# Designing a nanobody against a Fusobacteriaceae flavodoxin family protein

The target, a flavodoxin family protein from Fusobacteriaceae: MTDRTLVVYSSLTGNTKAVAEKIFDIIEGDKEIVSINNIKNVDTDNFQKIIIGFWVDKGTADKRTKDFIKTLSNKKIAFLGTLGADPESQHGNDVRERVSKLCSEKNTLLGGFLCRGKIDPKLVEKMGKFPFKLVHPLTPERLARIEAAKSHPNEKDFLEAQEYFKNIL

The starting nanobody (VHH): QVQLQESGGGLVQAGGSLRLSCAASGSISSVDFTGWYRQAPGKLRELVAAIFSGGGTNYADSVKGRFTISRDNAKNTVYLQMNSLKAEDTAVYYCNAWYTKGRHLEAYWGQGTQVTVSS

A model of the two together, with the target as the first chain:
Amino acid sequence: MTDRTLVVYSSLTGNTKAVAEKIFDIIEGDKEIVSINNIKNVDTDNFQKIIIGFWVDKGTADKRTKDFIKTLSNKKIAFLGTLGADPESQHGNDVRERVSKLCSEKNTLLGGFLCRGKIDPKLVEKMGKFPFKLVHPLTPERLARIEAAKSHPNEKDFLEAQEYFKNIL
Amino acid sequence: QVQLQESGGGLVQAGGSLRLSCAASGSISSVDFTGWYRQAPGKLRELVAAIFSGGGTNYADSVKGRFTISRDNAKNTVYLQMNSLKAEDTAVYYCNAWYTKGRHLEAYWGQGTQVTVSS
């Protein structure tokens, strides 16, 4: 039995794609990478390992990613997620647990990694304007999170992701 | 670092029961979740059951209704109660524990315990 590896990524603003491509570079053996938008062109039955890249939406993986995971069974799954918040925060912990549970329902979990990614500049601009300013004020804490995320994902993030995935694949 | 030790395996007749234990050397309450896996000769390792920090569980379809995973935080131990055993349950059973280290998950694995179901 040949362990072939598929990398599938769902990326809103490019953060997840960038990290997924770096992980793809270090995978040994037979491998393919695809955007979730093109997953219909790939026969997942040909792959025993699937690395799933997602962006964090509402404290978990984005909907398209969650729907895709539910179609899988008897796979070895590792995941990569990107979020604007600190991956080591309680929010990050909750995301890892929720996605781990989903990946473990019908599949074998190999591991999971969260990476900080820059918040869409267009969204940040919108948050500073009416009516979002009234409902979602840009507190000092929120501004600090946005600023800290601007430099991510970066080369240190890529190297850490690569090292992690080398150890679990 | 958590070290895991399985016990409770052995030879049992079909229809019988076994209880596997997975004792942890560190605090099990700090882990994100714990699972039992099994591997039969010539087959891939597969998930049997998992228990998450909030108490939720997952089971492989092949064991639902027959196996129960549980956790005793005071004893730092996770259990797998295996009832109505079948020959196809014969395998080496491994426990693992998943925890967050920084921004990623790490797993620790036990060394495995043999379960053999004779007909």

Residues are numbered sequentially along each chain, without an antibody numbering scheme. All structures and binding changes here are computational predictions, not experimental observations.

The site includes a helical face of the target (N93, R96, E97, S100, K101, S104), a hydrophobic loop (L109 to G111) leading into a strand (G112 to R116), and further helical residues D157, E160 and Y164.

In the starting binder, F33 of CDR1, framework L47, and F52, S53 and N58 of CDR2 meet the helical face. In CDR3, W98 covers the loop, T100 hydrogen-bonds to target R96, and R103, H104 and L105 run along the strand.

## Trial 1: F52Y/N58Q

F52Y/N58Q, both in CDR2, is predicted to improve binding over the starting design. The ring at 52 keeps its contact with target K101 and trades S100 for E97. Q58 preserves the hydrogen bond to the K101 backbone, and its longer side chain also reaches target S104. Both replacements retain the original chemistry while adding reach, and either could supply the gain. This becomes the current lead.

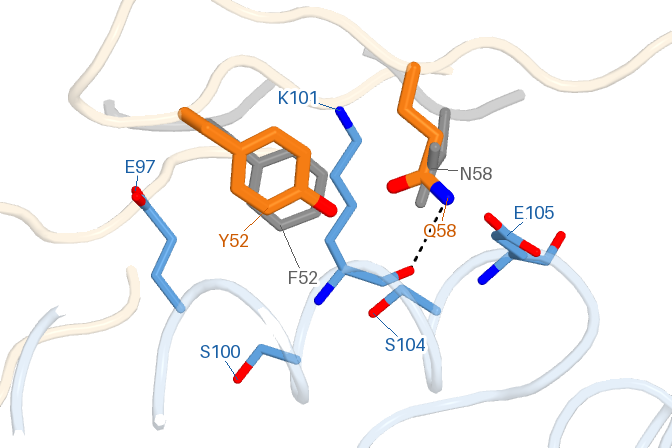
F52Y/N58Q beside target E97, K101 and S104, with old side chains gray, new ones orange and target residues blue. These views use one predicted model apiece and draw its polar contacts as dashes; only those that persist from model to model count as bonds in the text.

## Trial 2: D32F/E106F

With D32F/E106F, the modelled interaction gets much weaker than the current lead's. In CDR1, D32 only grazes target E97, whereas phenylalanine lies against N93, R96 and E97. Position 106 in CDR3 has no stable contact either way. Elsewhere, binder T100 and R103 lose hydrogen bonds to target R96, while H104 gains one to target E160. Covering polar residues with a nonpolar ring may be costly, and the pair is dropped.

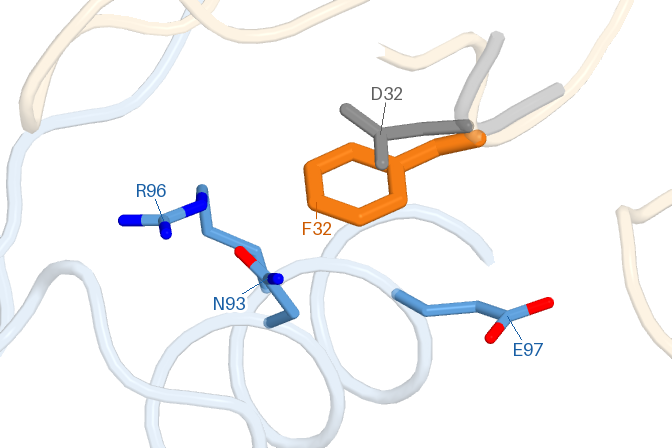
D32F with target N93, R96 and E97.

## Trial 3: F33T/Y52Q

F33T/Y52Q is predicted to impair binding. Threonine loses F33's contact with target S100, and glutamine only brushes E97, where tyrosine rests against both E97 and K101. These polar side chains probably cannot replace the broad surfaces of the rings, and neither is kept.

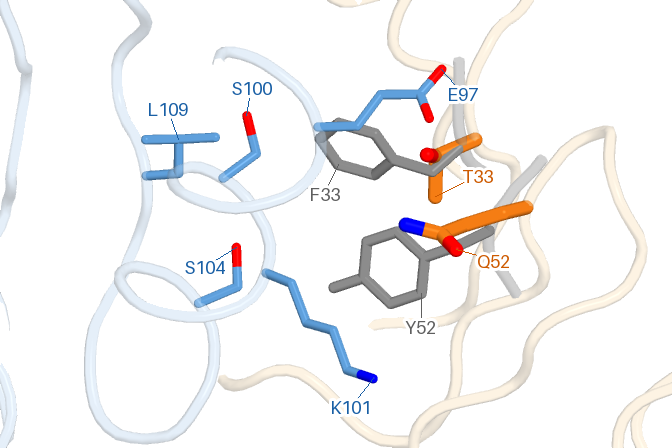
F33T/Y52Q with target E97, S100 and K101.

## Trial 4: F33I/R103Y

Predicted binding falls sharply with F33I/R103Y. Isoleucine hardly reaches target S100. Tyrosine at 103 keeps the backbone hydrogen bond to target L114 and the packing against P87 and F113, but loses arginine's salt bridges to D157 and E160. Removing the positive charge from this acidic patch is a plausible cause, alongside thinner packing at 33.

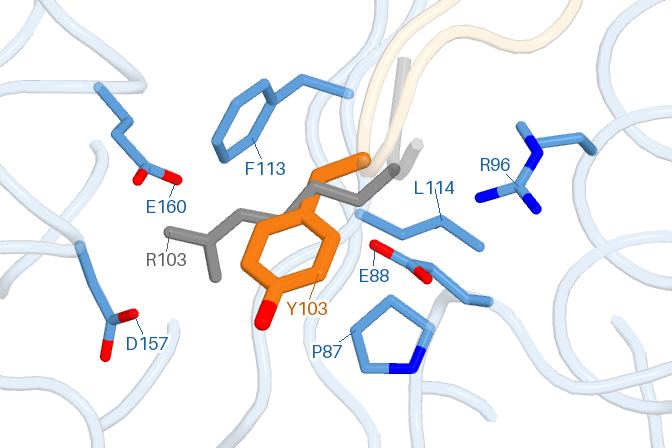
R103Y with target P87, F113, L114, D157 and E160.

## Trial 5: Y52S/L105I

Y52S/L105I makes the modelled interaction far weaker. The variant cannot be placed reliably, so its contacts are unknown. In the current lead, L105 sits against target F79 and R96 while its backbone hydrogen-bonds to G112 and Y164. Isoleucine branches closer to the backbone and may fit poorly there, while serine removes the ring at 52.

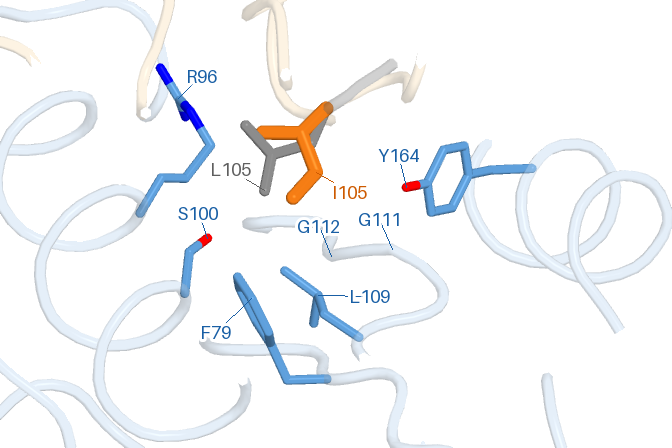
L105I with target F79, R96, G112 and Y164.

## Trial 6: T57S/L105F

T57S/L105F is predicted to impair binding severely, again without a dependable structure. T57 in CDR2 only skims target K101, so enlarging the well-packed L105 is the likelier problem, although the trial does not separate the two.

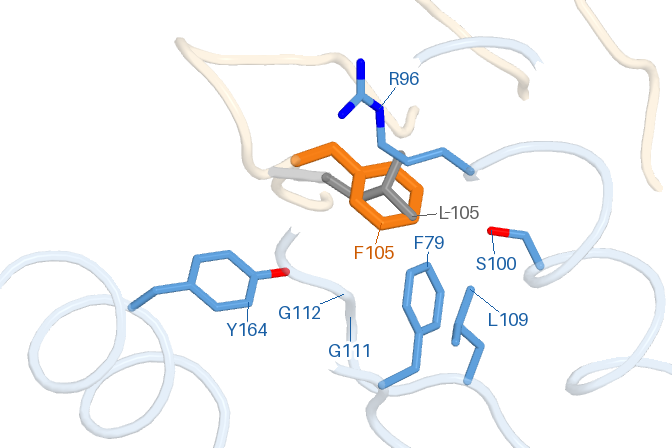
L105F with target F79, R96, L109 and G112.

## Trial 7: Y52F/T100L

The modelled interaction gets much weaker with Y52F/T100L. Phenylalanine at 52 contacts target E97 and K101 just as tyrosine does. At 100, leucine exchanges threonine's hydrogen bond to target R96 for packing against N93 and R96. That suggests a bulkier, nonpolar side chain suits this polar spot poorly, though the missing tyrosine hydroxyl may also matter.

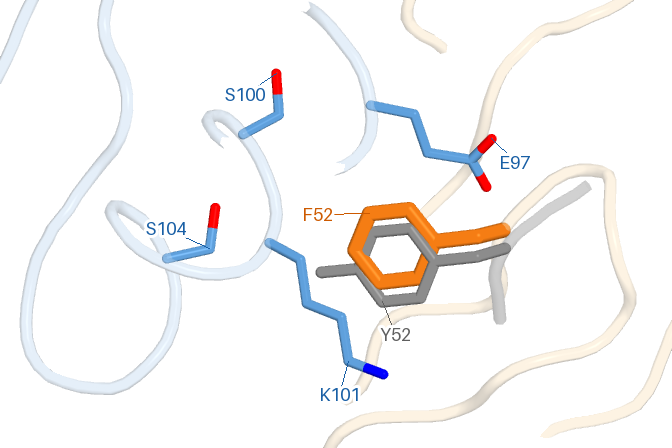
Y52F with target E97, S100, K101 and S104.

## Trial 8: S53Y/W98V

S53Y/W98V brings a large predicted loss of binding and leaves the binder's placement uncertain. In the current lead, S53 hydrogen-bonds to target E97 through both backbone and side chain, and W98 spans target L109, L110 and G111. Tyrosine may crowd the first site, and valine is probably too small to cover the second.

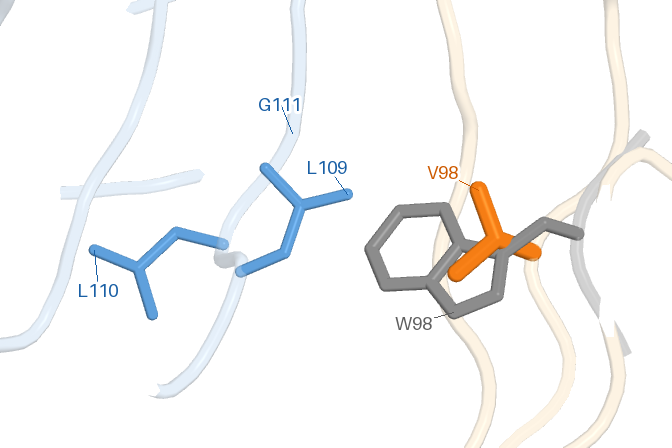
W98V with target L109, L110 and G111.

## Trial 9: T34M/G56S

With T34M/G56S, the modelled interaction gets stronger. Position 34 in CDR1 has no lasting target contact before or after, and serine at 56 in CDR2 adds only a glancing contact with target K101. These contacts do not explain the gain. Binder T100 even loses its hydrogen bond to target R96, so that bond appears dispensable. Both replacements join F52Y/N58Q in the current lead.

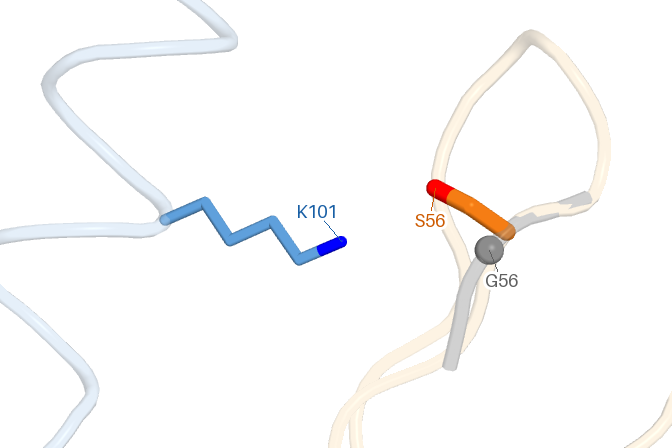
G56S with target K101.

## Trial 10: G102Y/R103N

Against the updated lead, G102Y/R103N in CDR3 is predicted to impair binding. Tyrosine settles against target E88, which glycine scarcely meets. Asparagine keeps hold of target F113 and the L114 backbone, but loses P87 and the salt bridges to D157 and E160. As in trial 4, strand pairing seems insufficient without arginine's reach and charge.

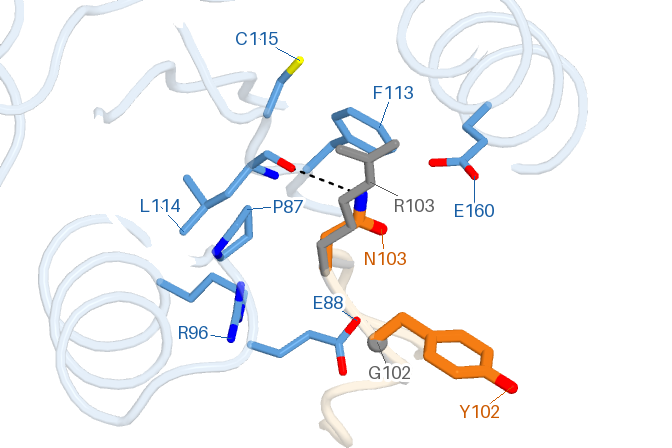
G102Y/R103N with target E88, F113, L114 and E160.

## Trial 11: Y52L/R103G

Y52L/R103G greatly weakens the modelled interaction. No trustworthy pose emerges, so any explanation rests on what is removed: the ring against target E97 and K101, and the charged side chain reaching D157 and E160. Glycine may also loosen the backbone that pairs with target L114.

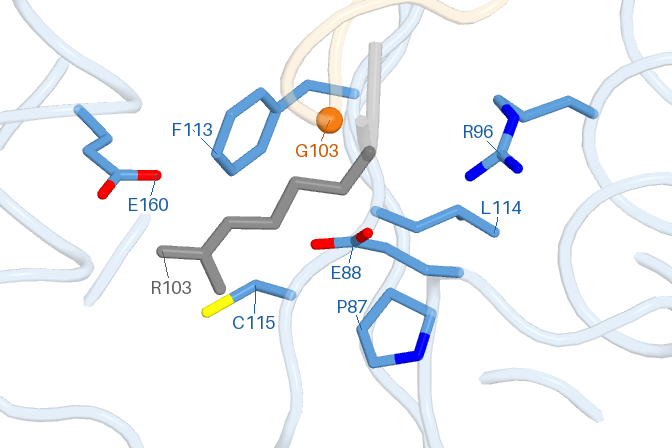
R103G laid onto the current lead's pose, with target P87, F113, L114 and E160.

## Trial 12: F33A/T100K

F33A/T100K is predicted to impair binding heavily. Alanine gives up the contact with target S100. Lysine, unlike the loosely engaged threonine, hydrogen-bonds to target N93 and the E88 backbone, but brings its positive charge close to R96. Binder S53 also loses its hydrogen bonds to target E97, as does the R103 backbone to target R96. Repulsion and lost contacts probably outweigh the new bonds.

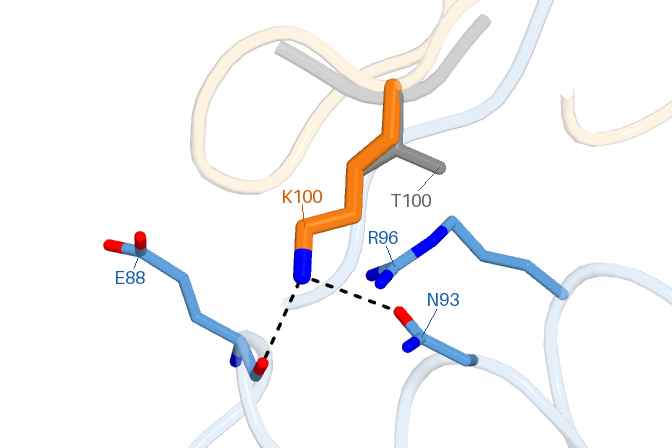
T100K with target E88, N93 and R96.

## Trial 13: F33W/L105F

For F33W/L105F, the modelled interaction is far weaker. Both larger rings gain contact with target L109, yet position 105 loses its backbone pairing with target G112. The hydrogen bonds from binder S53 to target E97 and from binder R103 to target R96 also disappear. Extra bulk may push the loops out of position, so touching more of the target need not help.

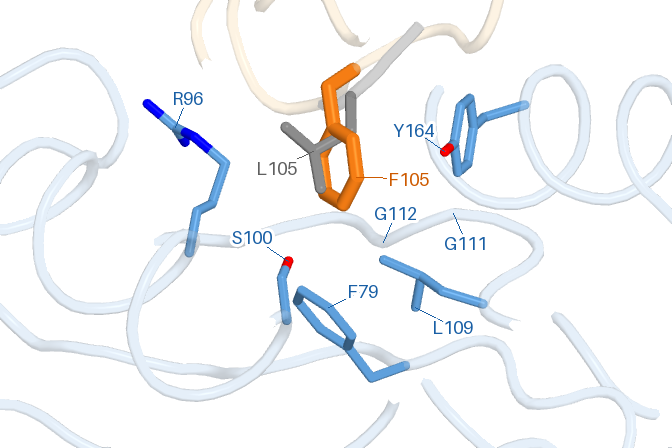
L105F with target F79, L109, G111, G112 and Y164.

## Trial 14: F33I/Y52L

F33I/Y52L causes a steep drop in predicted binding, with no reliable structure to inspect. Both replacements are hydrophobic, but they remove the rings that meet target E97, S100 and K101. Flat aromatic shape may therefore matter more than hydrophobicity at one or both positions.

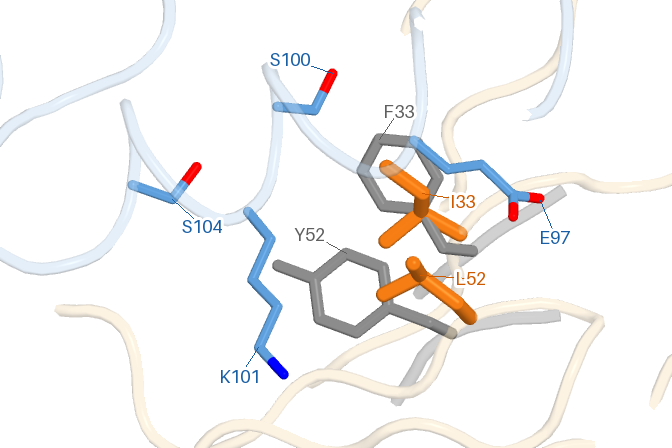
F33I/Y52L with target E97, S100, K101 and S104.

## Trial 15: D32E/R103I

D32E/R103I is predicted to impair binding greatly. The longer glutamate brings its negative charge near target E97. Isoleucine at 103 retains the backbone hydrogen bonds and packing against target P87 and F113, but cannot form salt bridges to D157 and E160. Both replacements plausibly worsen the charge match.

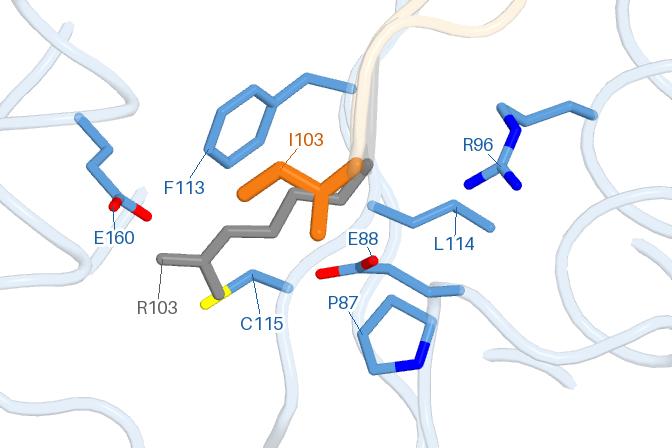
R103I with target P87, E88, F113 and E160.

## Trial 16: F33M/S53G

The modelled interaction gets much weaker with F33M/S53G. Methionine fails to hold F33's contact with target S100, and glycine loses serine's hydrogen bonds to E97, including the one through its backbone. Neither position now engages the target steadily, which likely loosens the hold on the helix.

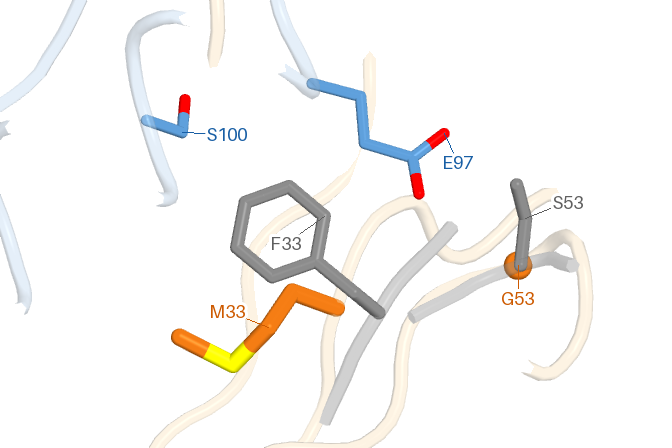
F33M/S53G with target E97 and S100.

## Trial 17: Y52N/H104L

Y52N/H104L is predicted to impair binding by a wide margin, and the new contacts cannot be assigned with confidence. In the current lead, H104 lies against the target's aromatic F113 and Y164. Leucine may match those rings less well than planar histidine, but losing the ring at 52 could also account for the result.

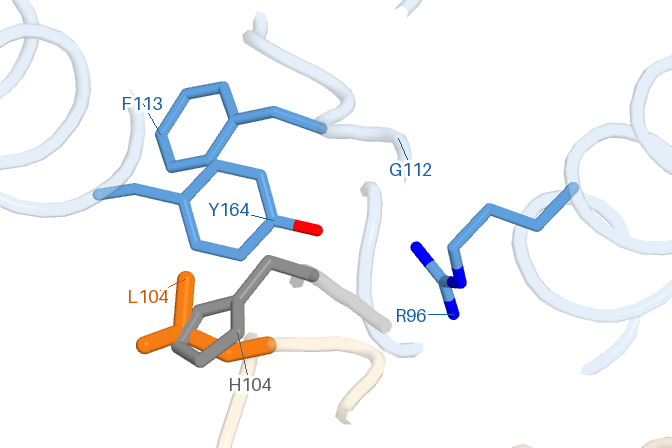
H104L laid onto the current lead's pose, with target F113 and Y164.

## Trial 18: S56E/W98I

S56E/W98I leaves the modelled interaction far weaker. Glutamate turns a faint contact with target K101 into a salt bridge, but isoleucine reaches only L109 of the loop that tryptophan covers. Despite some new packing by binder Q58 and L105, F33 and L47 lose their helix contacts, and Q58 loses its hydrogen bond to target K101. The salt bridge apparently cannot offset these losses, and the pair is dropped.

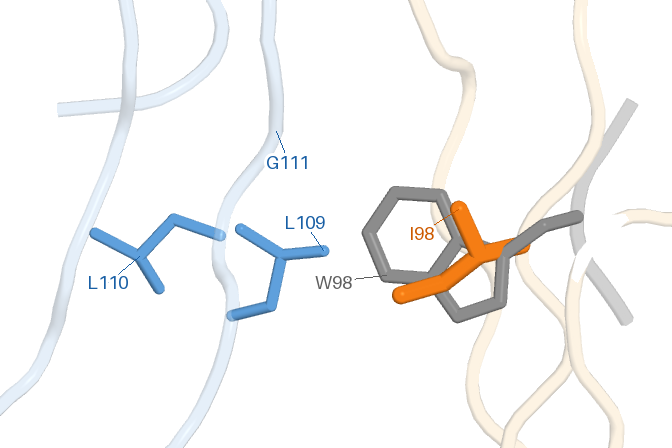
W98I with target L109, L110 and G111.

## The resulting design: T34M/F52Y/G56S/N58Q

The best design overall comes from trial 9. It is predicted to bind far better than the start, and its interface is modelled with confidence.

Its sequence: QVQLQESGGGLVQAGGSLRLSCAASGSISSVDFMGWYRQAPGKLRELVAAIYSGGSTQYADSVKGRFTISRDNAKNTVYLQMNSLKAEDTAVYYCNAWYTKGRHLEAYWGQGTQVTVSS

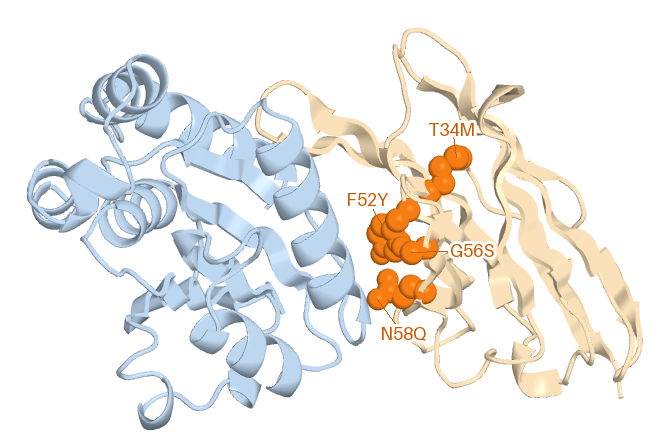
The final complex, with the target pale blue, the binder pale orange and the side chains of T34M/F52Y/G56S/N58Q as orange spheres.

## What this target wants from a binder

Because every trial pairs two replacements, preferences at single positions are inferences. The predictions favor a CDR3 whose backbone pairs with target G112 and L114. It carries a long, positive arginine at 103 for target D157 and E160, histidine at 104 against F113 and Y164, leucine at 105 against F79 and R96, and a broad tryptophan at 98 over L109 to G111.

Along the target helix, they favor phenylalanine at binder position 33 against S100, an aromatic ring at 52 against E97 and K101, a small hydrogen-bonding serine at 53 for E97, and an amide at 58 for the K101 backbone. Framework L47 adds contact with target S104. Binder M34 and S56 are favored together, for reasons the contacts leave open.

The predictions argue against removing the charge at 103, replacing the rings at 33, 52 or 98 with smaller side chains, or reshaping L105. They also disfavor bulky nonpolar residues at 32 and 100, and charges there that approach like charges on target E97 or R96. New contacts that come at the expense of this core tend to leave predicted binding weaker.